# Designing a minibinder against LptA

The surface covered by this binder is a stretch of β-sheet, with an exposed edge strand and adjoining loops, on the lipopolysaccharide export system protein LptA from Paracoccaceae.

Target sequence: MTRLGLLPLILWLALGQAALAQSSGFGNAQDVKQPVEVTADQLQVDQRTGLAVFTGNVLIGQGGMRLSADKVTVTYAQGSAQRISALKAEGNVTLSSGSDAAEARTADYNVERGTVILTGDVLLTQGANVLAGQTVTVDLATGTAQAQGRVRSVLQPESQ

Starting binder: QRNLGDAAIVRVNVDPDDRGSDEYLEALIEGAQEAVRLNGGKPLTEDEARRRIKRIVDFWRAQQ

A model of the two together, with the target as the first chain:
């Protein structure tokens, strides 16, 4: 009876694939459910709006996702002053998850939906792809990056 | 605004598995300049493209 050789091989392949998938980029459904952590030089409450405003070397983490900016304003969920529903990041915005990353002037992160709208001179890298646009939406759960408007593309005929 | 286009995408000719290499970084810098040029806005200088791409790449490398 010689059944044992197949089980170890199947297990090994499954473990290897799962490990590689955890670090691939945007598109992590577990990350969008993790707590949002904020680090900054300064925190103040805007008295006109009651919103929390973080300034100076602001770093946001949520699971494997990282966002940095000069200023981040927190918006609370309707009906809950304690639950964050959105973040607005302004100034030198950089977003990353795994090996995917972007830079923009501003970002609007809907924490409840898991979507980031990047606005202003957007530059986004995803593997070998470089995307430039004025407005780009990133779905942090699925990993889709979608530019608004008409998209132009040029394929290089000089392959190696 | 400008009428050349609202976004552009450029695929650079590199192996994505070499994302840690200097060749990958240089390819992304060239890709950024081309993508912005195709998009029609304010062109990126080589120094500006290098700064922006390096910031992006250094940021995700710091998360490893």
């Amino acid at each position: 009876m010689t059944r044992l050789g197949l089980l170890p091989l199947i297990l090994w392949l499954a473990l290897g694939q799962a490990a590689l998938a955890q670090s691939s980029g945007f598109g992590n459904a577990q990350d969008v459910k993790q707590p949002v952590e904020v680090t900054a030089d300064q925190l103040q409450v805007d008295q006109r709006t009651g919103l929390a405003v973080f300034t100076g070397n602001v770093l946001i983490g949520q699971g494997g996702m990282r966002l940095s900016a000069d200023k981040v304003t927190v918006t609370y969920a309707q009906g809950s002053a304690q639950r964050i529903s959105a973040l607005k990041a302004e100034g030198n915005v950089t977003l990353s998850s795994g090996s995917d990353a972007a830079e923009a002037r501003t970002a609007d992160y809907n924490v409840e939906r898991g979507t980031v709208i990047l606005t202003g001179d957007v530059l986004l890298t995803q593997g070998a792809n470089v995307l430039a646009g004025q407005t780009v939406t990133v779905d942090l759960a699925t990993g889709t990056a979608q530019a608004q408007g008409r998209v132009r593309s040029v394929l290089q005929p000089e392959s190696q | 605004q400008r009428n050349l286009g609202d976004a552009a995408i450029v695929r650079v000719n590199v192996d994505p598995d070499d994302r840690g290499s200097d060749e990958y970084l240089e390819a992304l810098i060239e890709g950024a300049q081309e993508a912005v040029r195709l998009n029609g806005g304010k062109p990126l200088t080589e120094d500006e493209a290098r700064r922006r791409i390096k910031r992006i790449v250094d940021f995700w490398r710091a998360q490893q």

The binder pairs its strand with the target backbone around A128–A132 and R150–R152, and lays two helices against the sheet. It has 64 residues, so higher numbers always belong to the target; lower ones are the binder's unless stated otherwise.

All structures and outcomes here are computed, and none comes from a measurement. Each variant is compared with its parent, the best design so far.

## 1. G31M, V36A, R55Y

Is the variant with G31M, V36A and R55Y predicted to bind more tightly than the parent?

No, predicted binding is far weaker. In the parent, G31 and V36 on the first helix graze target V130 and A132, while R55 on the second forms a salt bridge with E103 and hydrogen bonds to N92 and T94. Tyrosine lacks that charge and methionine may crowd the interface, but the variant cannot be placed reliably, so the cause stays uncertain.

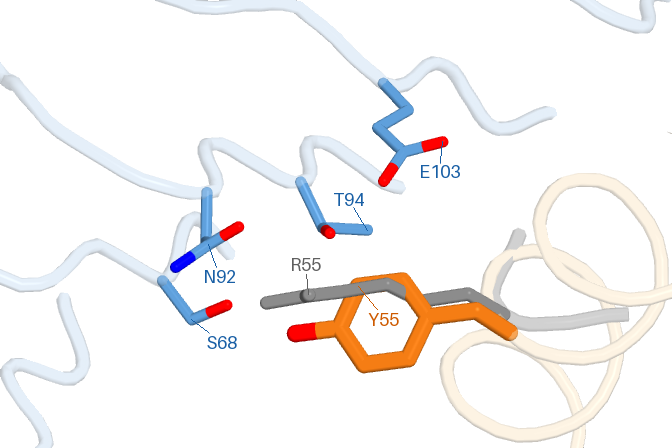
R55Y is shown with the old side chain gray, the new one orange, and target S68, N92, T94 and E103 blue. Each close-up shows one of several predicted models, with close polar atoms joined by dashes; the description keeps to bonds found in a majority of the models.

## 2. A7R, A8L, I9L

Should A7R, A8L and I9L be kept or tossed?

Toss them; modelled binding worsens. The strand loses its backbone hydrogen bonds to target R150, R152 and A132, and binder L38 leaves R152 and V154. Disrupted strand pairing is a likely cause, though no single replacement can be blamed.

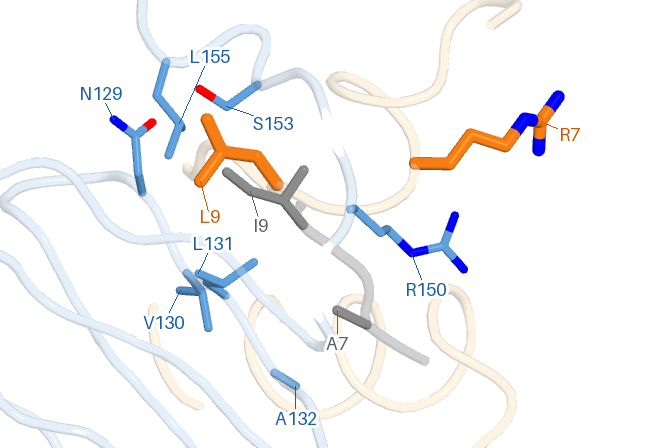
I9L and A7R appear with target N129, L131, R150 and S153.

## 3. I9L, D17K, N39A

How do I9L, D17K and N39A affect recognition of the target?

Predicted recognition improves, and this variant becomes the parent. L9 still rests against target N129 and L131, and its backbone adds hydrogen bonds to S153 and V154. A39 settles against A132, which asparagine only brushes, while position 17 stays off the interface. Better pairing and a closer helix fit may both contribute.

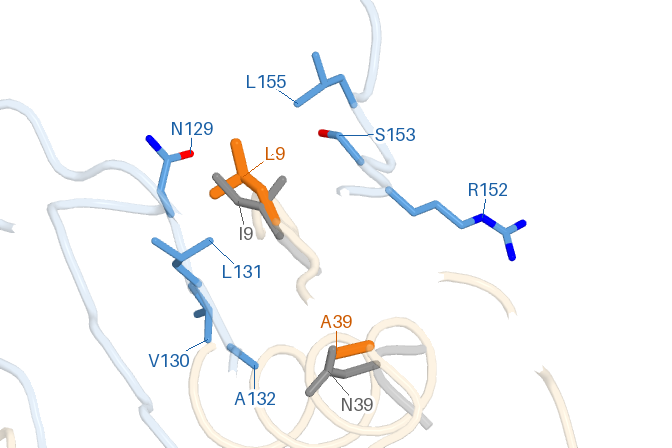
I9L and N39A appear with target N129, L131, A132 and S153.

## 4. A7N

What is the call on A7N: keep, cut or indifferent?

Cut; computed binding worsens. Asparagine retains alanine's strand pairing, reaches target G133, A147 and V151, and hydrogen-bonds to the Q148 and R150 backbones. However, binder D6 loses its pairing with R150, and I56 leaves T125. Accommodating the larger side chain may cost more than its contacts return.

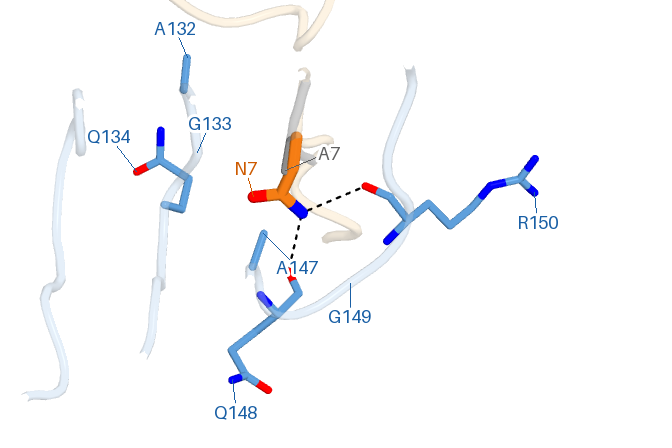
A7N is drawn with target G133, A147, Q148 and R150.

## 5. L28K, A32M, Q64N

Before L28K, A32M and Q64N go on an order sheet, are they expected to hurt binding?

Yes, predicted binding suffers badly. K28 hydrogen-bonds to target T125 and G127, which leucine only skims; M32 meets L123 as alanine does; and position 64 loses a faint contact with G98. Binder L9, R19 and Y24 lose hydrogen bonds, suggesting that added charge or bulk on the first helix unsettles the fit.

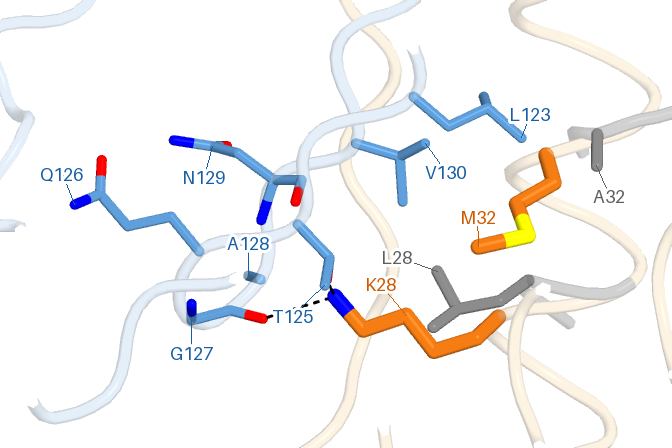
L28K and A32M are shown with target L123, T125 and G127.

## 6. A8W, V12M

Is the variant with A8W and V12M an upgrade or a downgrade?

It is a large predicted downgrade. Both positions keep their backbone pairing, W8 adds packing against target R152 and V154, and the side chain at 12 shifts from A128 to Q156. Hydrogen bonds from binder L9 to S153 and Q63 to R66 disappear, but the contacts do not readily explain so large a drop.

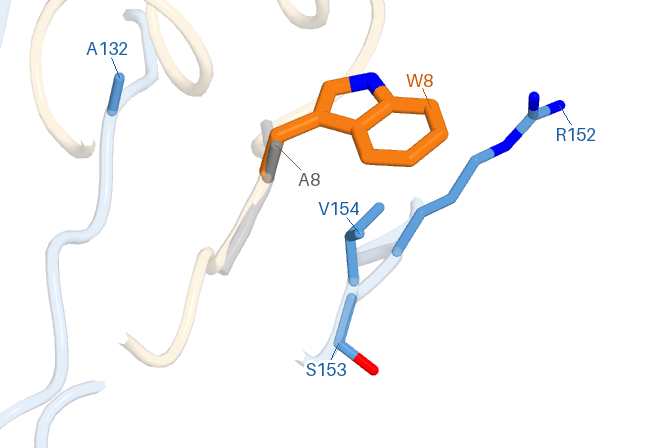
A8W appears with target A132, R152, S153 and V154.

## 7. L9F, R11G

Do L9F and R11G tighten binding?

No, predicted binding is essentially unchanged, and the parent stays. F9 keeps leucine's packing and reaches target L155, but loses the S153 hydrogen bond. G11 trades arginine's contacts with A128 and N129 for backbone pairing with V154. The gains and losses may cancel.

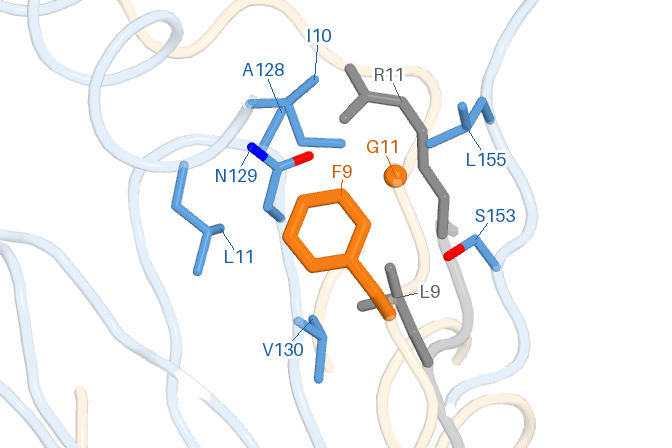
L9F and R11G are drawn with target A128, N129, S153 and L155.

## 8. A7L, R19P, L38E

For binding, are A7L, R19P and L38E worth keeping?

No; modelled binding worsens. L7 adds nonpolar contacts with target L131, A147 and V151, but P19 gives up arginine's hydrogen bond to S99. E38 loses leucine's contact with R152 and forms no salt bridge in its place. Any of these replacements could be responsible.

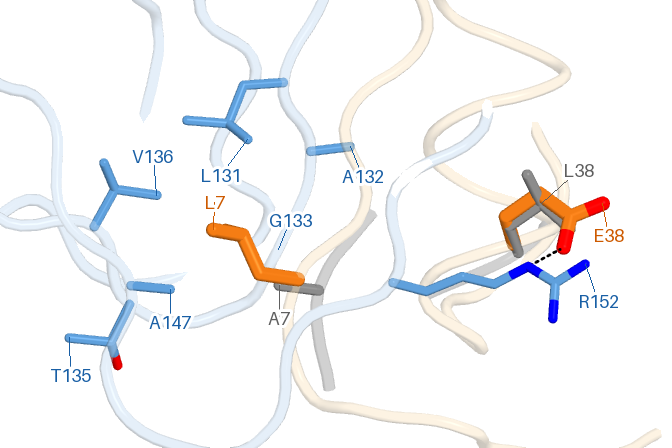
A7L and L38E appear with target L131, A147 and R152.

## 9. R11K, A32L, R52K

What happens to recognition with R11K, A32L and R52K?

Predicted recognition suffers greatly. K11 loses the hydrogen bond to target N129, and K52 keeps the E103 salt bridge but loses the bond to the D121 backbone. Lysine preserves arginine's charge without its spread of hydrogen-bond donors. L32 reaches V130 as well as L123, and may be too large for alanine's place.

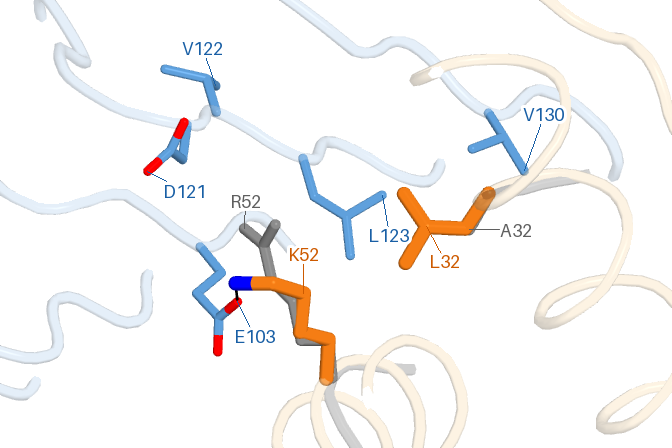
R52K and A32L are shown with target E103, D121, L123 and V130.

## 10. I56V

Is I56V one to keep, one to cut, or a matter of indifference?

Cut it; computed binding worsens. From the second helix, isoleucine spans target A101, A102, E103, L123 and T125. Valine, a carbon shorter, reaches only A101 and E103, and probably leaves this patch underfilled.

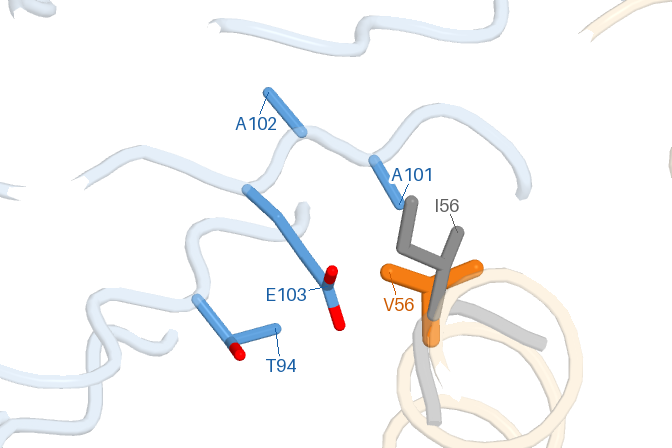
I56V appears with target T94, A101, A102 and E103, with the old binder laid onto the new pose.

## 11. R2T, I56Q

Would including R2T and I56Q hurt binding?

No, they are predicted to help, and both pass into the new parent. Position 2 makes no lasting contact either way. Q56 keeps the packing against target A101–E103 and hydrogen-bonds to T125 and the L123 backbone, while binder W60 gains a bond to the S99 backbone. Glutamine's amide seems to satisfy polar groups that isoleucine can only cover.

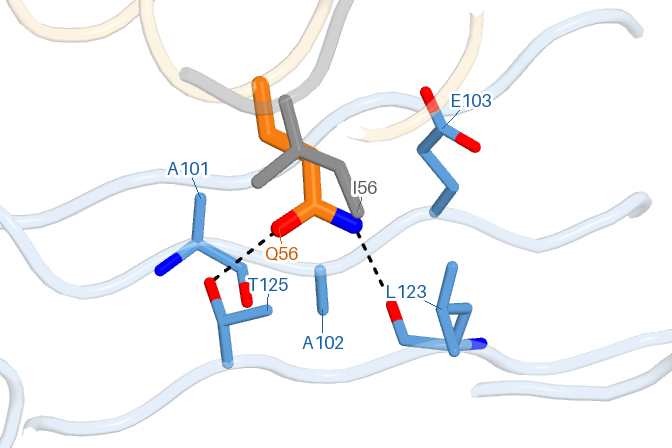
I56Q is drawn with target A101, E103, L123 and T125.

## 12. Q56I

Is the reversal Q56I an upgrade or a downgrade?

It is a predicted downgrade. The hydrogen bonds to target L123 and T125 vanish, as does the one from binder W60 to S99. Because T2 remains, this variant isolates the advantage of glutamine over isoleucine.

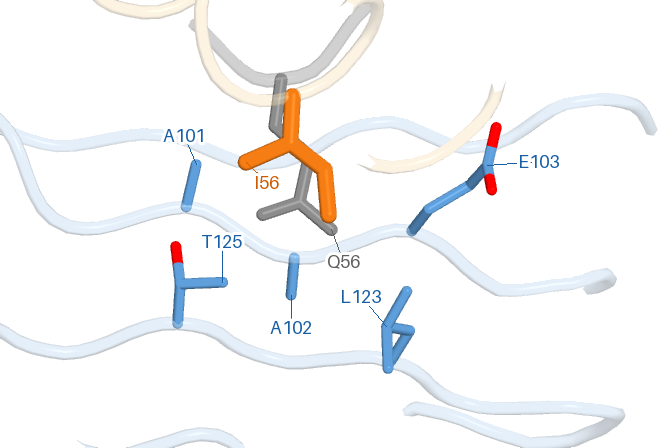
Q56I is drawn with target A101, E103, L123 and T125.

## 13. A8L, R11F, Q63M

Does the variant with A8L, R11F and Q63M bind more tightly than the parent?

No, predicted binding is far weaker. Phenylalanine and methionine are poorly suited to replace the hydrogen bonds from R11 to target N129 and Q63 to R66, and leucine adds bulk where A8 pairs with A132. No dependable model of the complex emerges, so these explanations remain tentative.

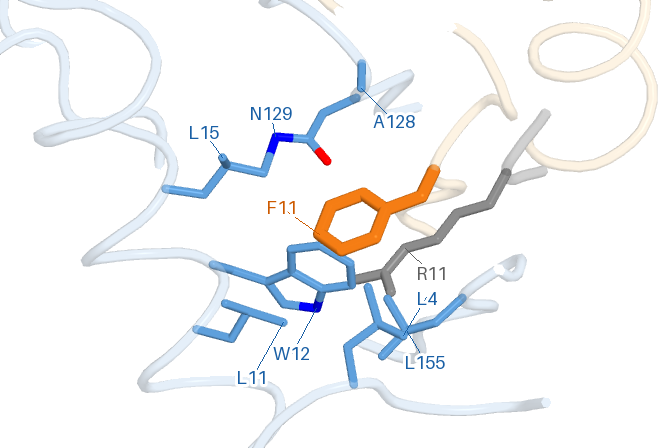
R11F appears with target residues including W12, A128, N129 and L155.

## 14. A8R, R55Q

Keep or toss A8R and R55Q?

Toss; modelled binding worsens. R8 still pairs with target A132, but neighbouring A7 loses its pairing with R150 and R152. Q55 exchanges the E103 salt bridge for packing there and a hydrogen bond to T94. Either the frayed strand or the lost charge could matter.

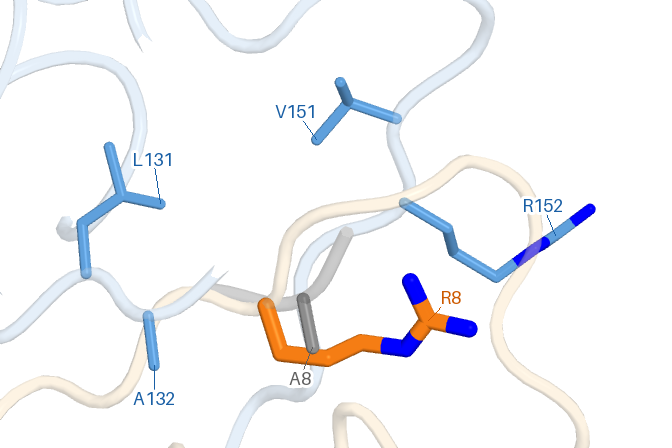
A8R is shown with target L131, A132, V151 and R152.

## 15. G20Y

What effect does G20Y have on recognition?

Predicted recognition improves, and Y20 joins the parent. Neither residue holds a contact with the target, so the interface does not explain the gain. Replacing a flexible glycine might steady this binder loop, but that is conjecture.

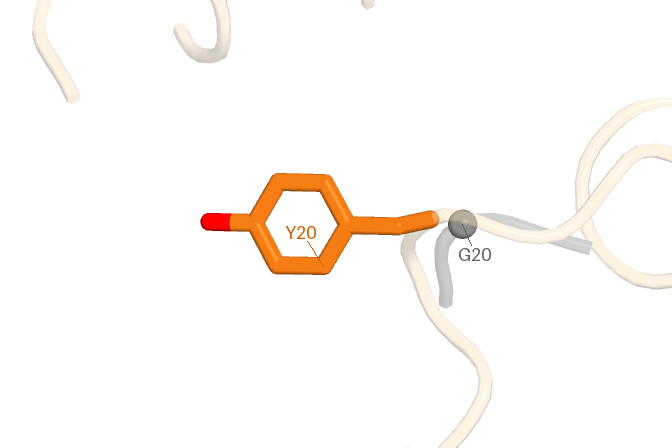
G20Y is shown with no target residue near enough to draw.

## 16. L9I, V12S, F59L

What is the verdict on L9I, V12S and F59L: keep, cut or indifferent?

Cut; computed binding worsens. The ring of binder F59 covers target L59, R66–S68 and T94–S96, whereas leucine reaches only S96. I9 loses contact with L131, and S12 keeps its backbone bond to A128 without valine's packing. The lost aromatic coverage is a plausible cause, though it is not isolated.

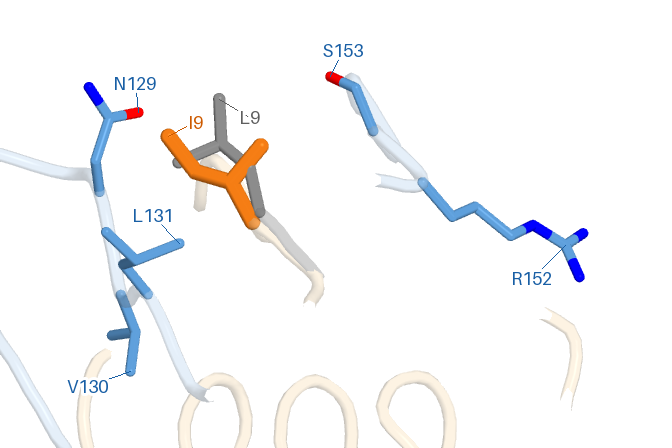
L9I appears with target N129, L131, R152 and S153.

## 17. Q56H, F59V

Is there a cost to binding in ordering Q56H and F59V?

Yes, predicted binding suffers. H56 packs broadly and retains the hydrogen bond to target T125, but loses the one to L123. V59 merely grazes S96, leaving most of phenylalanine's patch uncovered. Both losses may contribute.

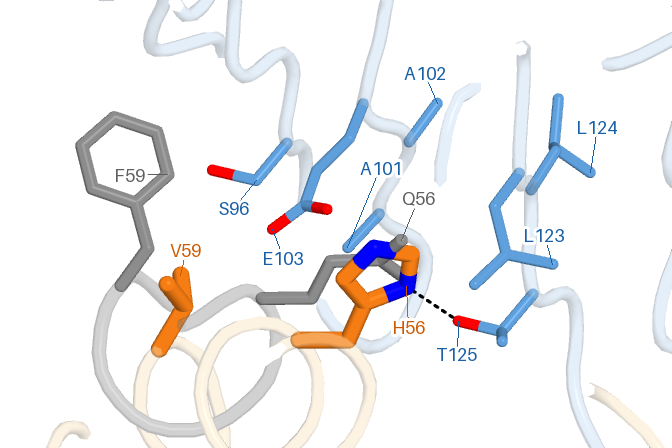
Q56H and F59V are drawn with target S96, E103, L123 and T125.

## 18. A8W

On its own, is A8W an upgrade or a downgrade?

It is a large predicted downgrade. Tryptophan keeps the pairing with target A132 and adds packing along R152–V154, so the contacts offer little explanation. Every variant that enlarges position 8 fares worse, which suggests that bulk here strains the fit.

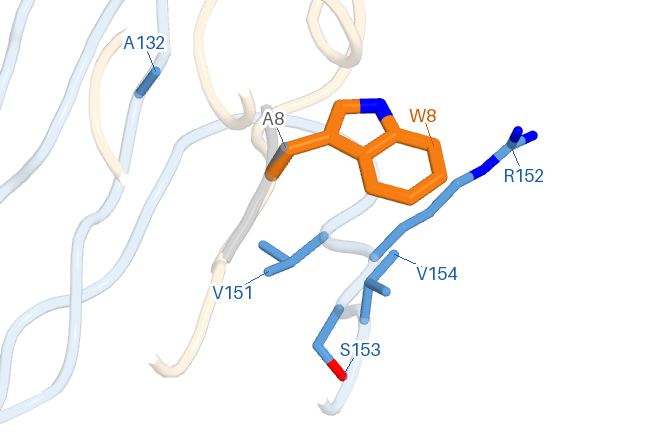
A8W is shown with target A132, R152, S153 and V154.

## 19. L4F

Does L4F make binding tighter?

No, predicted binding is about the same, and the parent stays. Leucine has no lasting target contact, and phenylalanine only brushes R150 and R152. This loop position is probably too peripheral for the ring to matter.

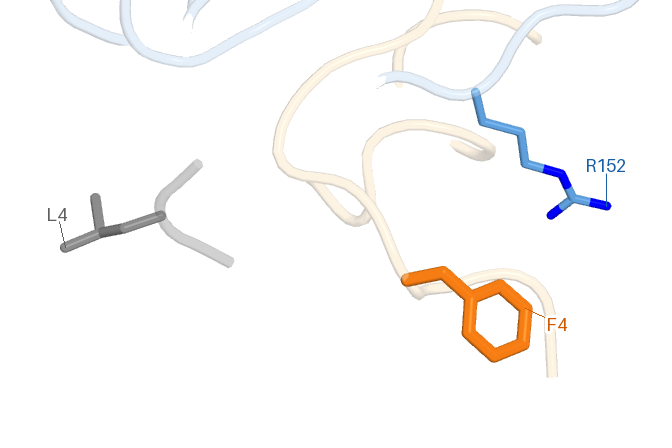
L4F appears with target R152, with the old binder laid onto the new pose.

## What this target wants from a binder

The best design carries R2T, I9L, D17K, G20Y, N39A and I56Q. It is predicted to bind far better than the starting binder, with a confidently modelled interface.

Final binder: QTNLGDAALVRVNVDPKDRYSDEYLEALIEGAQEAVRLAGGKPLTEDEARRRIKRQVDFWRAQQ

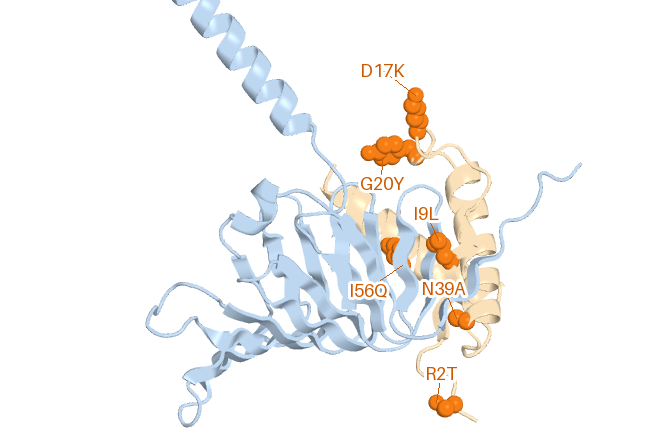
The whole complex shows the target in pale blue, the binder in pale orange, and side chains that differ from the start as orange spheres.

The predictions favor intact backbone pairing from binder positions 7–12 to target A128–A132 and R150–R152. Alanine does best among the residues tried at 7 and 8, and leucine suits 9, where phenylalanine is tolerated alongside R11G. On the first helix they lean toward small residues at 32 and 39, although that evidence comes from combined replacements.

On the second helix, the clearest preference is for glutamine at 56, which both packs against the sheet and hydrogen-bonds to target L123 and T125. Combined variants also support keeping the aromatic F59 and the arginines at 52 and 55 near target E103. Away from the interface, tyrosine is favored over glycine at 20.

The predictions argue against enlarging positions 7 and 8, shrinking 56 or 59, and assuming that lysine can stand in for arginine. Added contacts alone are a poor guide, since A7N and A8W each touch more of the target and are predicted to bind less well.